# Substitutions in a minibinder against an HTH hxlR-type protein

The target is an HTH hxlR-type domain-containing protein from Branchiibius.

Target sequence: MLIDDAEHGDLAALAELARVLTFRNLRLLELLRQAEAPALPRDLGLTAGDLNAAEKLRILARVGLVRPVPTKPLRYVIEPGVLPRLGKLVARLGAKQAVAVGSVAGASGPTK

Starting minibinder: SVSPEEAEVMASIVRVALAEAYMQGKIKDYDSYVRALRRLTRYLAERFGLDSGEIMRIVFEFDDED

A model of the two together, with the target as the first chain:
């Protein structure tokens, strides 16, 4: 999966993962996390105001951030354990790119 | 004094860090997302001698789809 490659230092995979993490896709991920149950793309699209939610969920599944559930009609859940992995990725990149990155992203962030 | 590769790596780190902050509830809306992005990008550009404008361009190019 793309996130696995990024965790192993594949910079192209990191860039592709970052490109998928648009604000609109983050909204869909948040709604999935809040649902706590498999969700229909149509319902997520209505809540988020996103007419392309089904396509975006297919992309998110392809990169490993969500998992399709084989129901009729098809539903999605957030990929189990993926959110803590994103946090670990940020912490590791901060440690490697020097303490400076960690002091911004982890400690206080810019005027956070 | 920034290579395109370095700018892309830093832009990617910014995007992933903001995604994590959003999913943790630390960022509530698009205006807050943009403010956090600008501040984080300026900080990293200063610390690593990178062009903050180029990093911001890369980060924003996918958020302008609507």
């Amino acid at each position: 999966m793309l996130i696995d490659d990024a965790e192993h230092g594949d910079l192209a995979a990191l860039a592709e993962l970052a490109r998928v993490l648009t604000f609109r896709n983050l909204r869909l991920l948040e709604l999935l996390r809040q649902a706590e149950a498999p969700a229909l793309p149509r319902d997520l699209g209505l809540t988020a105001g996103d007419l392309n939610a089904a396509e975006k969920l297919r992309i998110l599944a392809r990169v490993g951030l969500v998992r399709p559930v084989p129901t009729k009609p098809l539903r999605y859940v957030i990929e189990p354990g993926v959110l803590p992995r994103l946090g670990k990725l940020v912490a590791r990149l901060g440690a490697k790119q020097a303490v400076a990155v960690g002091s911004v992203a982890g400690a206080s962030g810019p005027t956070k | 004094s920034v290579s395109p590769e370095e700018a892309e790596v830093m832009a990617s780190i910014v995007r992933v860090a903001l995604a994590e902050a959003y999913m943790q509830g630390k960022i509530k809306d698009y205006d807050s997302y943009v403010r956090a992005l600008r501040r984080l990008t300026r900080y990293l550009a200063e610390r690593f001698g990178l062009d903050s404008g180029e990093i911001m361009r890369i980060v924003f190019e996918f958020d302008d789809e609507d």

All structures and outcomes here come from computer prediction, and none has been measured in a laboratory.

## Met23 to Ala

What happens when Met23, on the binder's first helix, becomes Ala?

Prediction: A large loss against the starting design. Met23 lies against the target's Leu29, Glu30, Arg33 and Leu83, and with Ala the model cannot place the binder reliably. A methyl group is probably too small to fill that space.

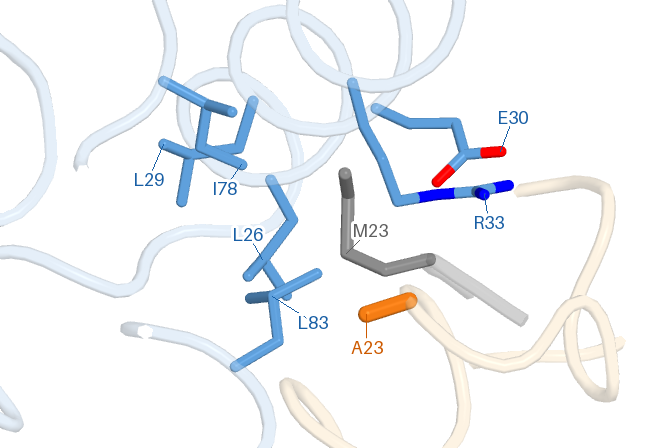
Met23 to Ala near target Leu29, Glu30, Arg33 and Leu83, with the old side chain gray, the new one orange and target residues blue. Each close-up shows one of several predicted models, with close polar atoms joined by dashes; the text counts only contacts that most of the models share.

## Tyr33 to Ser and Glu65 to Lys

How does the binder fare with Tyr33 to Ser in helix 2 and Glu65 to Lys in helix 3?

Prediction: It ranks lower than the start, with no dependable placement. Tyr33 rests on target Phe23, whereas Glu65 only grazes target Thr22. Losing the aromatic contact is the likelier cause, though the substitutions are not separated.

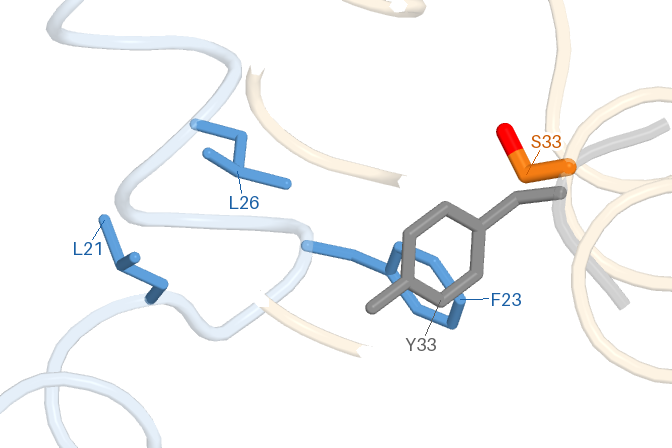
Tyr33 to Ser beside target Leu21, Phe23 and Leu26.

## Asp63 to Ala

What follows from changing Asp63 to Ala in helix 3?

Prediction: Predicted binding is essentially unchanged. Asp63 only brushes the target's Thr22 and Phe23, and Ala makes no lasting contact. The binder shifts and its Asp66 loses a salt bridge to target Arg24, at no evident cost. The start remains the best design so far.

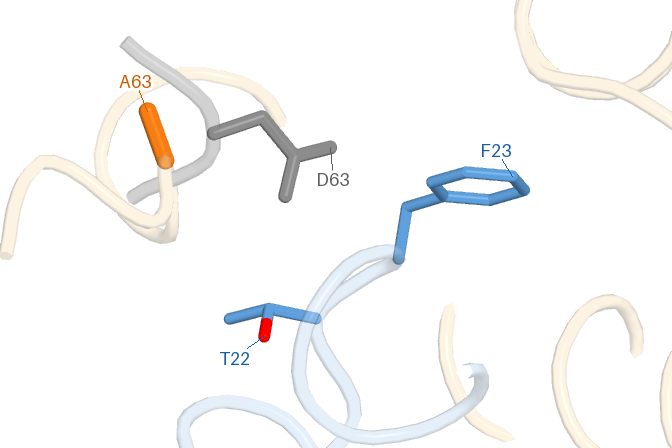
Asp63 to Ala beside target Thr22 and Phe23.

## Arg15 to Met and Phe48 to Tyr

What do Arg15 to Met in helix 1 and Phe48 to Tyr in helix 2 do together?

Prediction: A predicted gain, and both are carried forward. Met15 still rests on target Ala18 but lacks arginine's hydrogen bond to its backbone. Tyr48 keeps the contacts with target Gln97, Ala98 and Val101 and adds a hydrogen bond to the backbone of Gly94. Meanwhile, binder Tyr22 loses its hydrogen bond to target Glu30. Either substitution could be responsible for the gain.

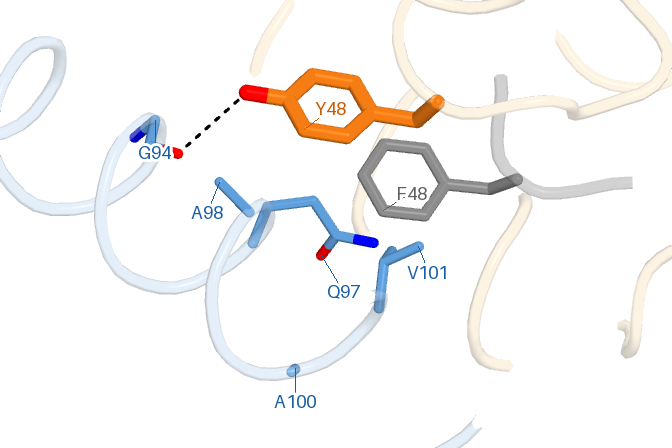
Phe48 to Tyr near target Gly94, Gln97, Ala98 and Val101.

## Met15 to Gln and Tyr33 to Glu

What is the effect of Met15 to Gln in helix 1 with Tyr33 to Glu in helix 2?

Prediction: The design ranks far below the best design so far, and its position on the target is uncertain. Met15 and Tyr33 cover target Ala18 and Phe23, respectively. Polar replacements probably suit these nonpolar surfaces poorly, and this is the second loss involving removal of the Tyr33 ring.

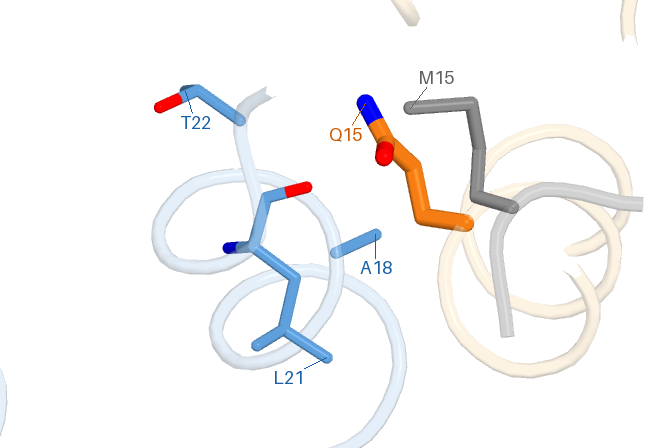
Met15 to Gln near target Ala18, Leu21 and Thr22.

## Ser12 to Lys and Phe62 to Arg

How does the binder respond to Ser12 to Lys in helix 1 and Phe62 to Arg in helix 3?

Prediction: It is predicted to bind much more weakly, and no reliable complex emerges. Ser12 sits against target Leu14, and Phe62 against target Ala18 and Arg19. Both replacements are long and positively charged, so this design alone cannot assign the cause.

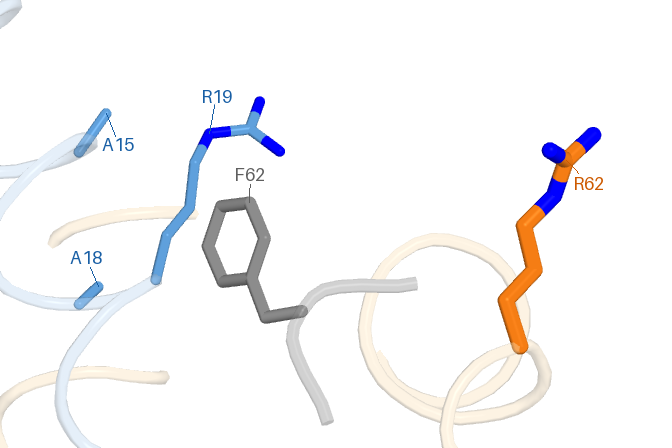
Phe62 to Arg, overlaid on the earlier design's pose, near target Ala15, Ala18 and Arg19.

## Phe62 to Arg

What does Phe62 to Arg do on its own?

Prediction: Predicted binding is improved, making this the best design so far. Arg62 gives up phenylalanine's contact with target Ala18 and lies against target Arg19, despite their like charges. Binder Asp63 settles onto target Thr22, while binder Glu8 leaves target Ala15. These contacts do not readily explain the gain, but the result points to Lys12 as the problem in the previous design.

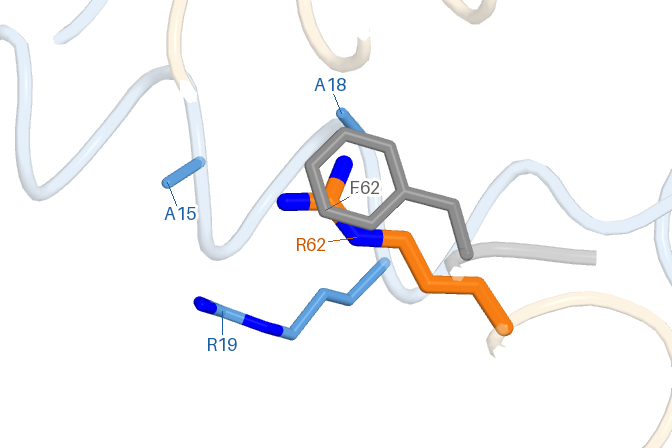
Phe62 to Arg near target Ala15, Ala18 and Arg19.

## Ser12 to Leu and Arg39 to Asp

What comes of Ser12 to Leu in helix 1 with Arg39 to Asp in helix 2?

Prediction: A large loss, with no trustworthy binding arrangement. Arg39 has no consistent target contact, while Ser12 meets target Leu14. Since both Lys and Leu at position 12 accompany losses, space there may be tight. The charge reversal at position 39 could also contribute.

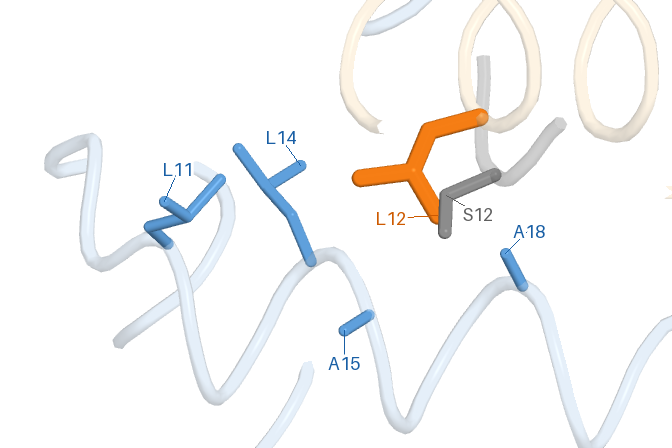
Ser12 to Leu among target Leu11, Leu14, Ala15 and Ala18.

## Glu8 to Lys and Tyr22 to Phe

How do Glu8 to Lys and Tyr22 to Phe, both in helix 1, affect the design?

Prediction: It ranks much lower. Glu8 forms a salt bridge with target Arg19, whereas Lys8 finds no stable partner, and binder Ile13 loses contact with target Gln97. Phe22 preserves tyrosine's packing against the target's Phe23, Leu26, Arg27 and Glu30. Suspicion therefore falls on the positive charge introduced near Arg19.

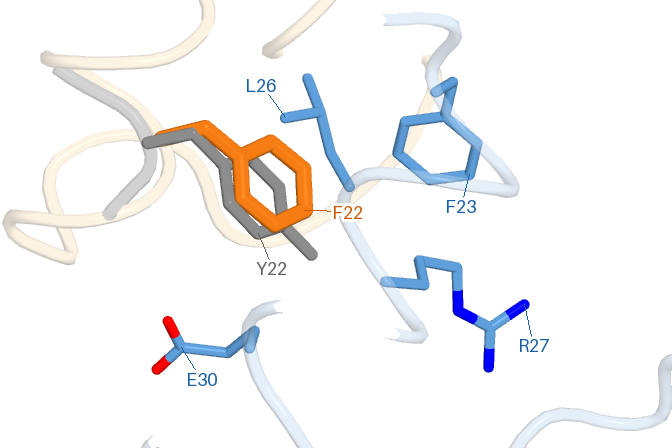
Tyr22 to Phe against target Phe23, Leu26, Arg27 and Glu30.

## Met23 to Glu and Tyr43 to Thr

What happens with Met23 to Glu in helix 1 and Tyr43 to Thr in helix 2?

Prediction: Predicted binding is greatly reduced, and the binder's placement becomes unclear. Tyr43 only skims target Pro110. Glu23 is the likelier cause, since it would put a negative charge beside the target's Leu29, Leu83 and Glu30, where methionine packs.

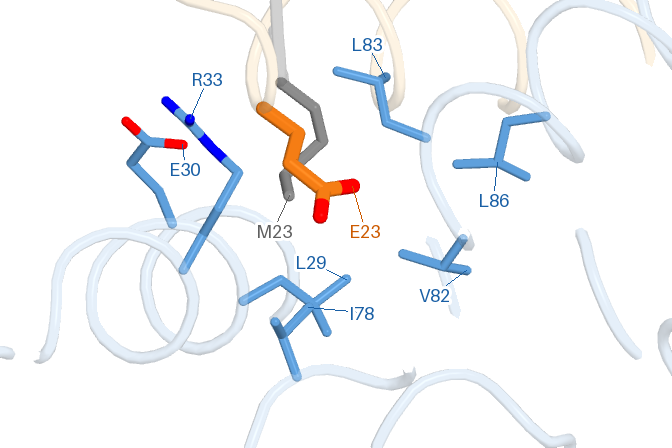
Met23 to Glu, overlaid on the earlier design's pose, near target Leu29, Glu30, Arg33 and Leu83.

## Tyr30 to Thr and Arg47 to His

How does the design fare with Tyr30 to Thr and Arg47 to His, both in helix 2?

Prediction: It is predicted to bind far more weakly. Tyr30 leans on target Phe23, which Thr hardly reaches. His47 loses arginine's faint contact with target Ser108, and binder Ile13 comes away from target Gln97. Reduced cover for the target's Phe23 is a plausible but unisolated cause.

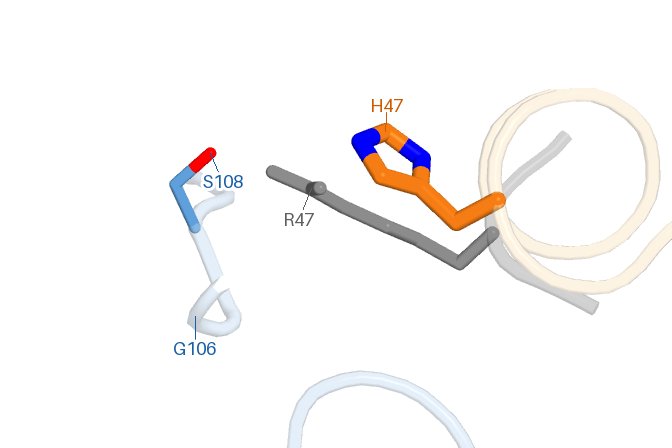
Arg47 to His near target Gly106 and Ser108.

## Asp29 to Ser

What is the effect of Asp29 to Ser, in the loop before helix 2?

Prediction: The ranking holds about level, and the substitution is not kept. Both side chains merely graze target Phe23. Binder Glu8 loses its salt bridge to target Arg19, which suggests that this bridge is not essential in itself.

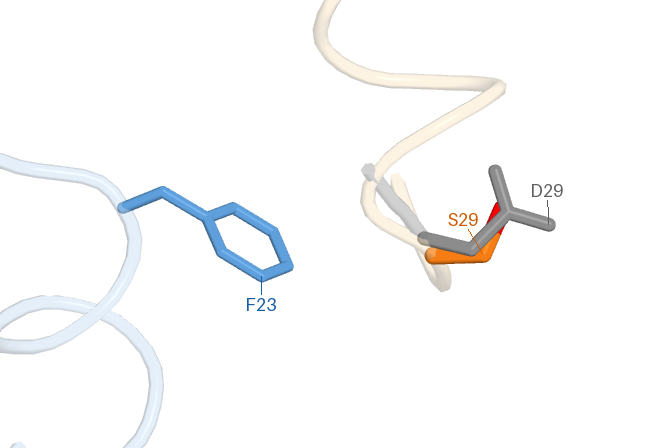
Asp29 to Ser beside target Phe23.

## Glu8 to Gln and Leu18 to Phe

What follows from Glu8 to Gln and Leu18 to Phe in helix 1?

Prediction: A large predicted loss. Gln8 lacks the salt bridge to target Arg19 and only brushes Ala15. Phe18 packs against target Leu26, which leucine scarcely touches, and binder Arg62 gains hydrogen bonds to the backbone of target Ala18 and Leu21. However, the binder's Ile13, Ala19 and Glu20 lose contact with target Gln97, Leu26 and Gly87, respectively. The new ring may lever helix 1 away, though the lost charge could also matter.

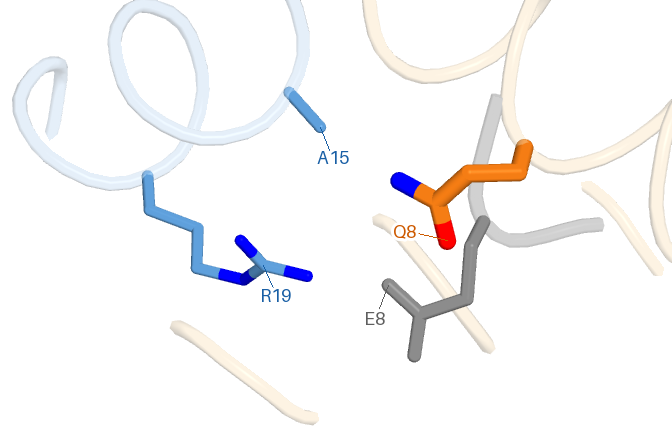
Glu8 to Gln near target Ala15 and Arg19.

## Asp66 to Asn

What does Asp66 to Asn do at the binder's C-terminal tip?

Prediction: There is no appreciable change, so Asp66 stays. It hydrogen-bonds with target Thr22 and Arg24 and forms a salt bridge with Lys56. Asn still touches Thr22 but hydrogen-bonds with target Arg19 and Lys56 instead, and binder Ile13 loses target Gln97. The tip seems able to swap polar partners.

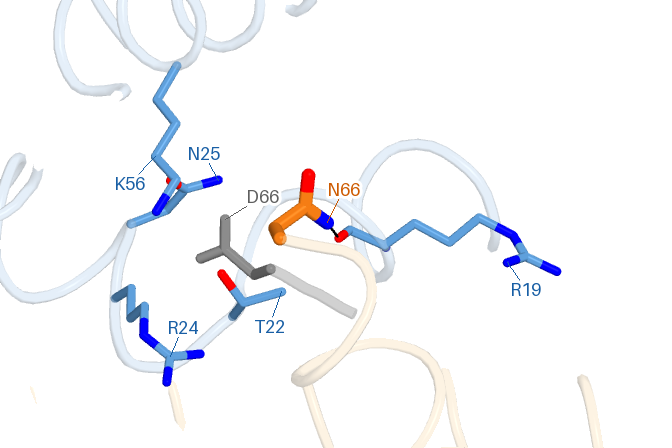
Asp66 to Asn among target Arg19, Thr22, Arg24 and Lys56.

## Glu20 to Asp and Tyr22 to Phe

How do Glu20 to Asp and Tyr22 to Phe combine in helix 1?

Prediction: The binder is predicted to bind more tightly, and both substitutions join the best design so far. Glu20 rests on target Gly87, while the shorter Asp also touches Leu86 and hydrogen-bonds to the Gly87 backbone. Phe22 keeps tyrosine's packing partners. The new contacts suggest a role for Asp20, although neither substitution is tested alone.

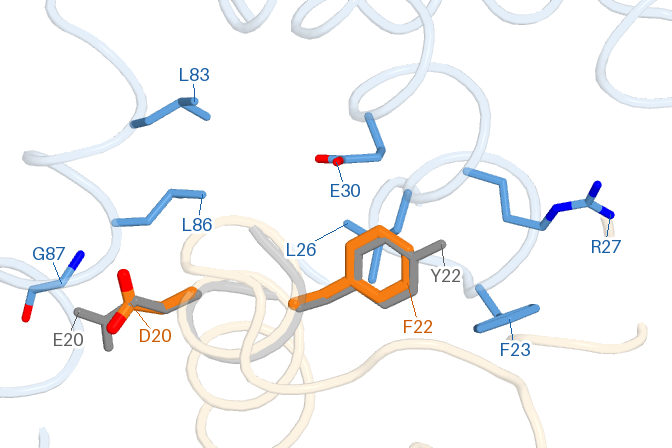
Glu20 to Asp and Tyr22 to Phe near target Phe23, Leu26, Glu30, Leu86 and Gly87.

## Met23 to Ala and Tyr48 to Phe

What comes of Met23 to Ala in helix 1 with Tyr48 to Phe in helix 2?

Prediction: Predicted binding falls sharply. Ala23 keeps only target Leu83, losing Leu29, Glu30 and Arg33. Phe48 touches target Gln97, Ala98 and Val101, where Tyr48 by now touches only Val101. The binder shifts, its Met10 reaching target Gln97 and its Val16 leaving target Leu21. Ala23 is the probable cause, given its earlier large loss alone.

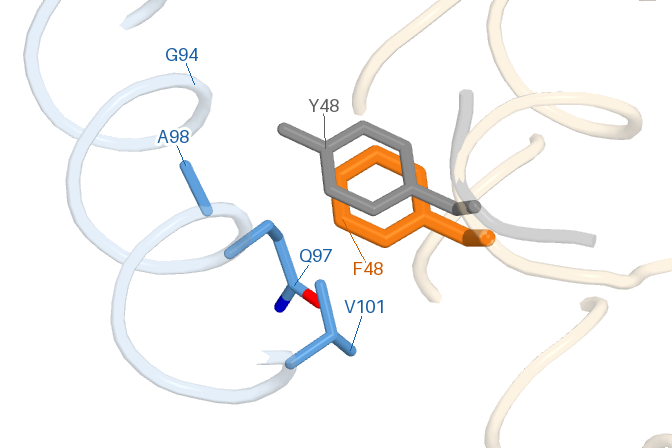
Tyr48 to Phe near target Gly94, Gln97, Ala98 and Val101.

## Arg62 to Gln

What happens when Arg62 in helix 3 becomes Gln?

Prediction: The design ranks far lower. Gln62 still lies against target Arg19, without the like charge, but the binder moves. Its Glu8 regains target Ala15, while its Val16 loses target Leu21 and its Asp66 loses target Thr22. Arginine may hold the overall orientation better than Gln or Phe, though its own contacts do not show why.

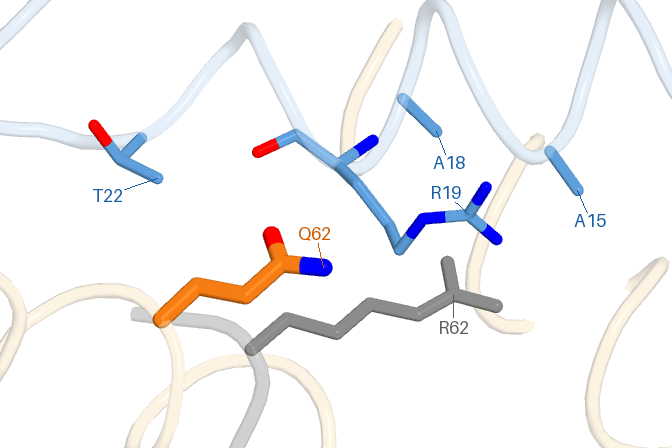
Arg62 to Gln near target Ala15, Ala18, Arg19 and Thr22.

## Met23 to Phe and Asp66 to Asn

How does the binder respond to Met23 to Phe in helix 1 and Asp66 to Asn at the tip?

Prediction: Predicted binding is about the same, and neither substitution is kept. Phe23 retains target Leu29, Glu30 and Leu83, loses Arg33, and adds Leu26 and Leu86. Asn66 touches target Thr22 and Lys56 without aspartate's hydrogen bond or salt bridge. Position 23 appears to need hydrophobic bulk rather than methionine specifically.

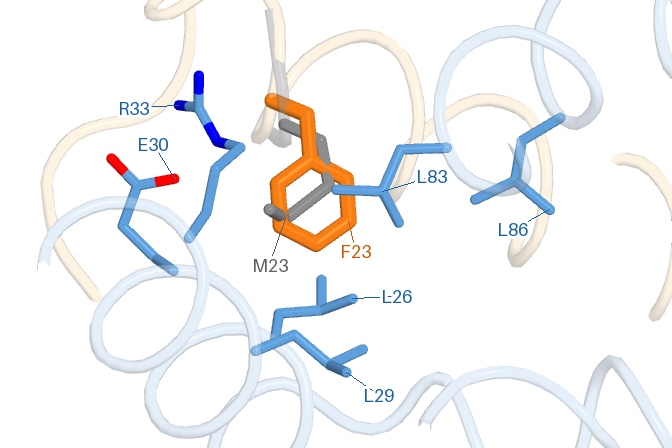
Met23 to Phe among target Leu26, Leu29, Glu30, Leu83 and Leu86.

## What this target wants from a binder

The best design overall combines Arg15 to Met, Glu20 to Asp, Tyr22 to Phe, Phe48 to Tyr and Phe62 to Arg. It ranks far above the start, with a confidently predicted interface.

Final minibinder: SVSPEEAEVMASIVMVALADAFMQGKIKDYDSYVRALRRLTRYLAERYGLDSGEIMRIVFERDDED

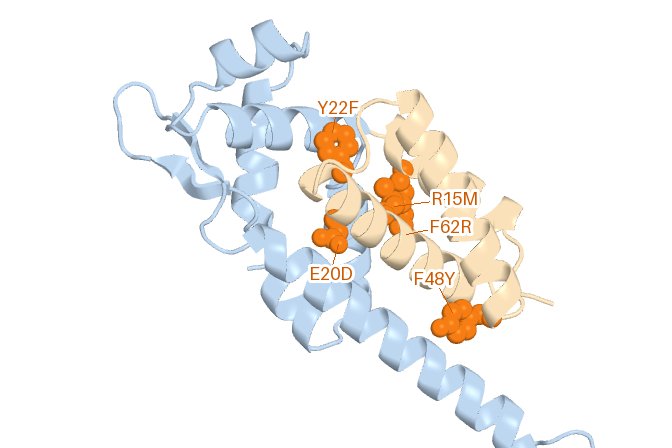
The final complex, with the target pale blue, the binder pale orange and side chains that differ from the start as orange spheres.

The predictions favor a largely nonpolar face on binder helix 1, with Val9, Ile13, Met15, Val16, Ala17 and Ala19 meeting the target's Leu11, Ala18, Leu21, Leu26, Val90 and Leu93. Binder position 23 does best with a large hydrophobic side chain, Met or Phe, beside target Leu29 and Leu83. Aromatic rings at binder positions 22, 30 and 33 surround target Phe23. Arg is favored at position 62 despite nearby target Arg19, and, on evidence from paired substitutions, so are Asp20 at target Gly87, Tyr48 at target Val101 and a small Ser12 at target Leu14.

The clearest substitutions to avoid are Ala at binder position 23 and Gln at 62. Paired changes also argue against Glu at 23, bulk at 12 or 18, and replacing Glu8, Tyr30 or Tyr33. Binder positions 29, 63 and 66 tolerate the substitutions tried, with little predicted effect.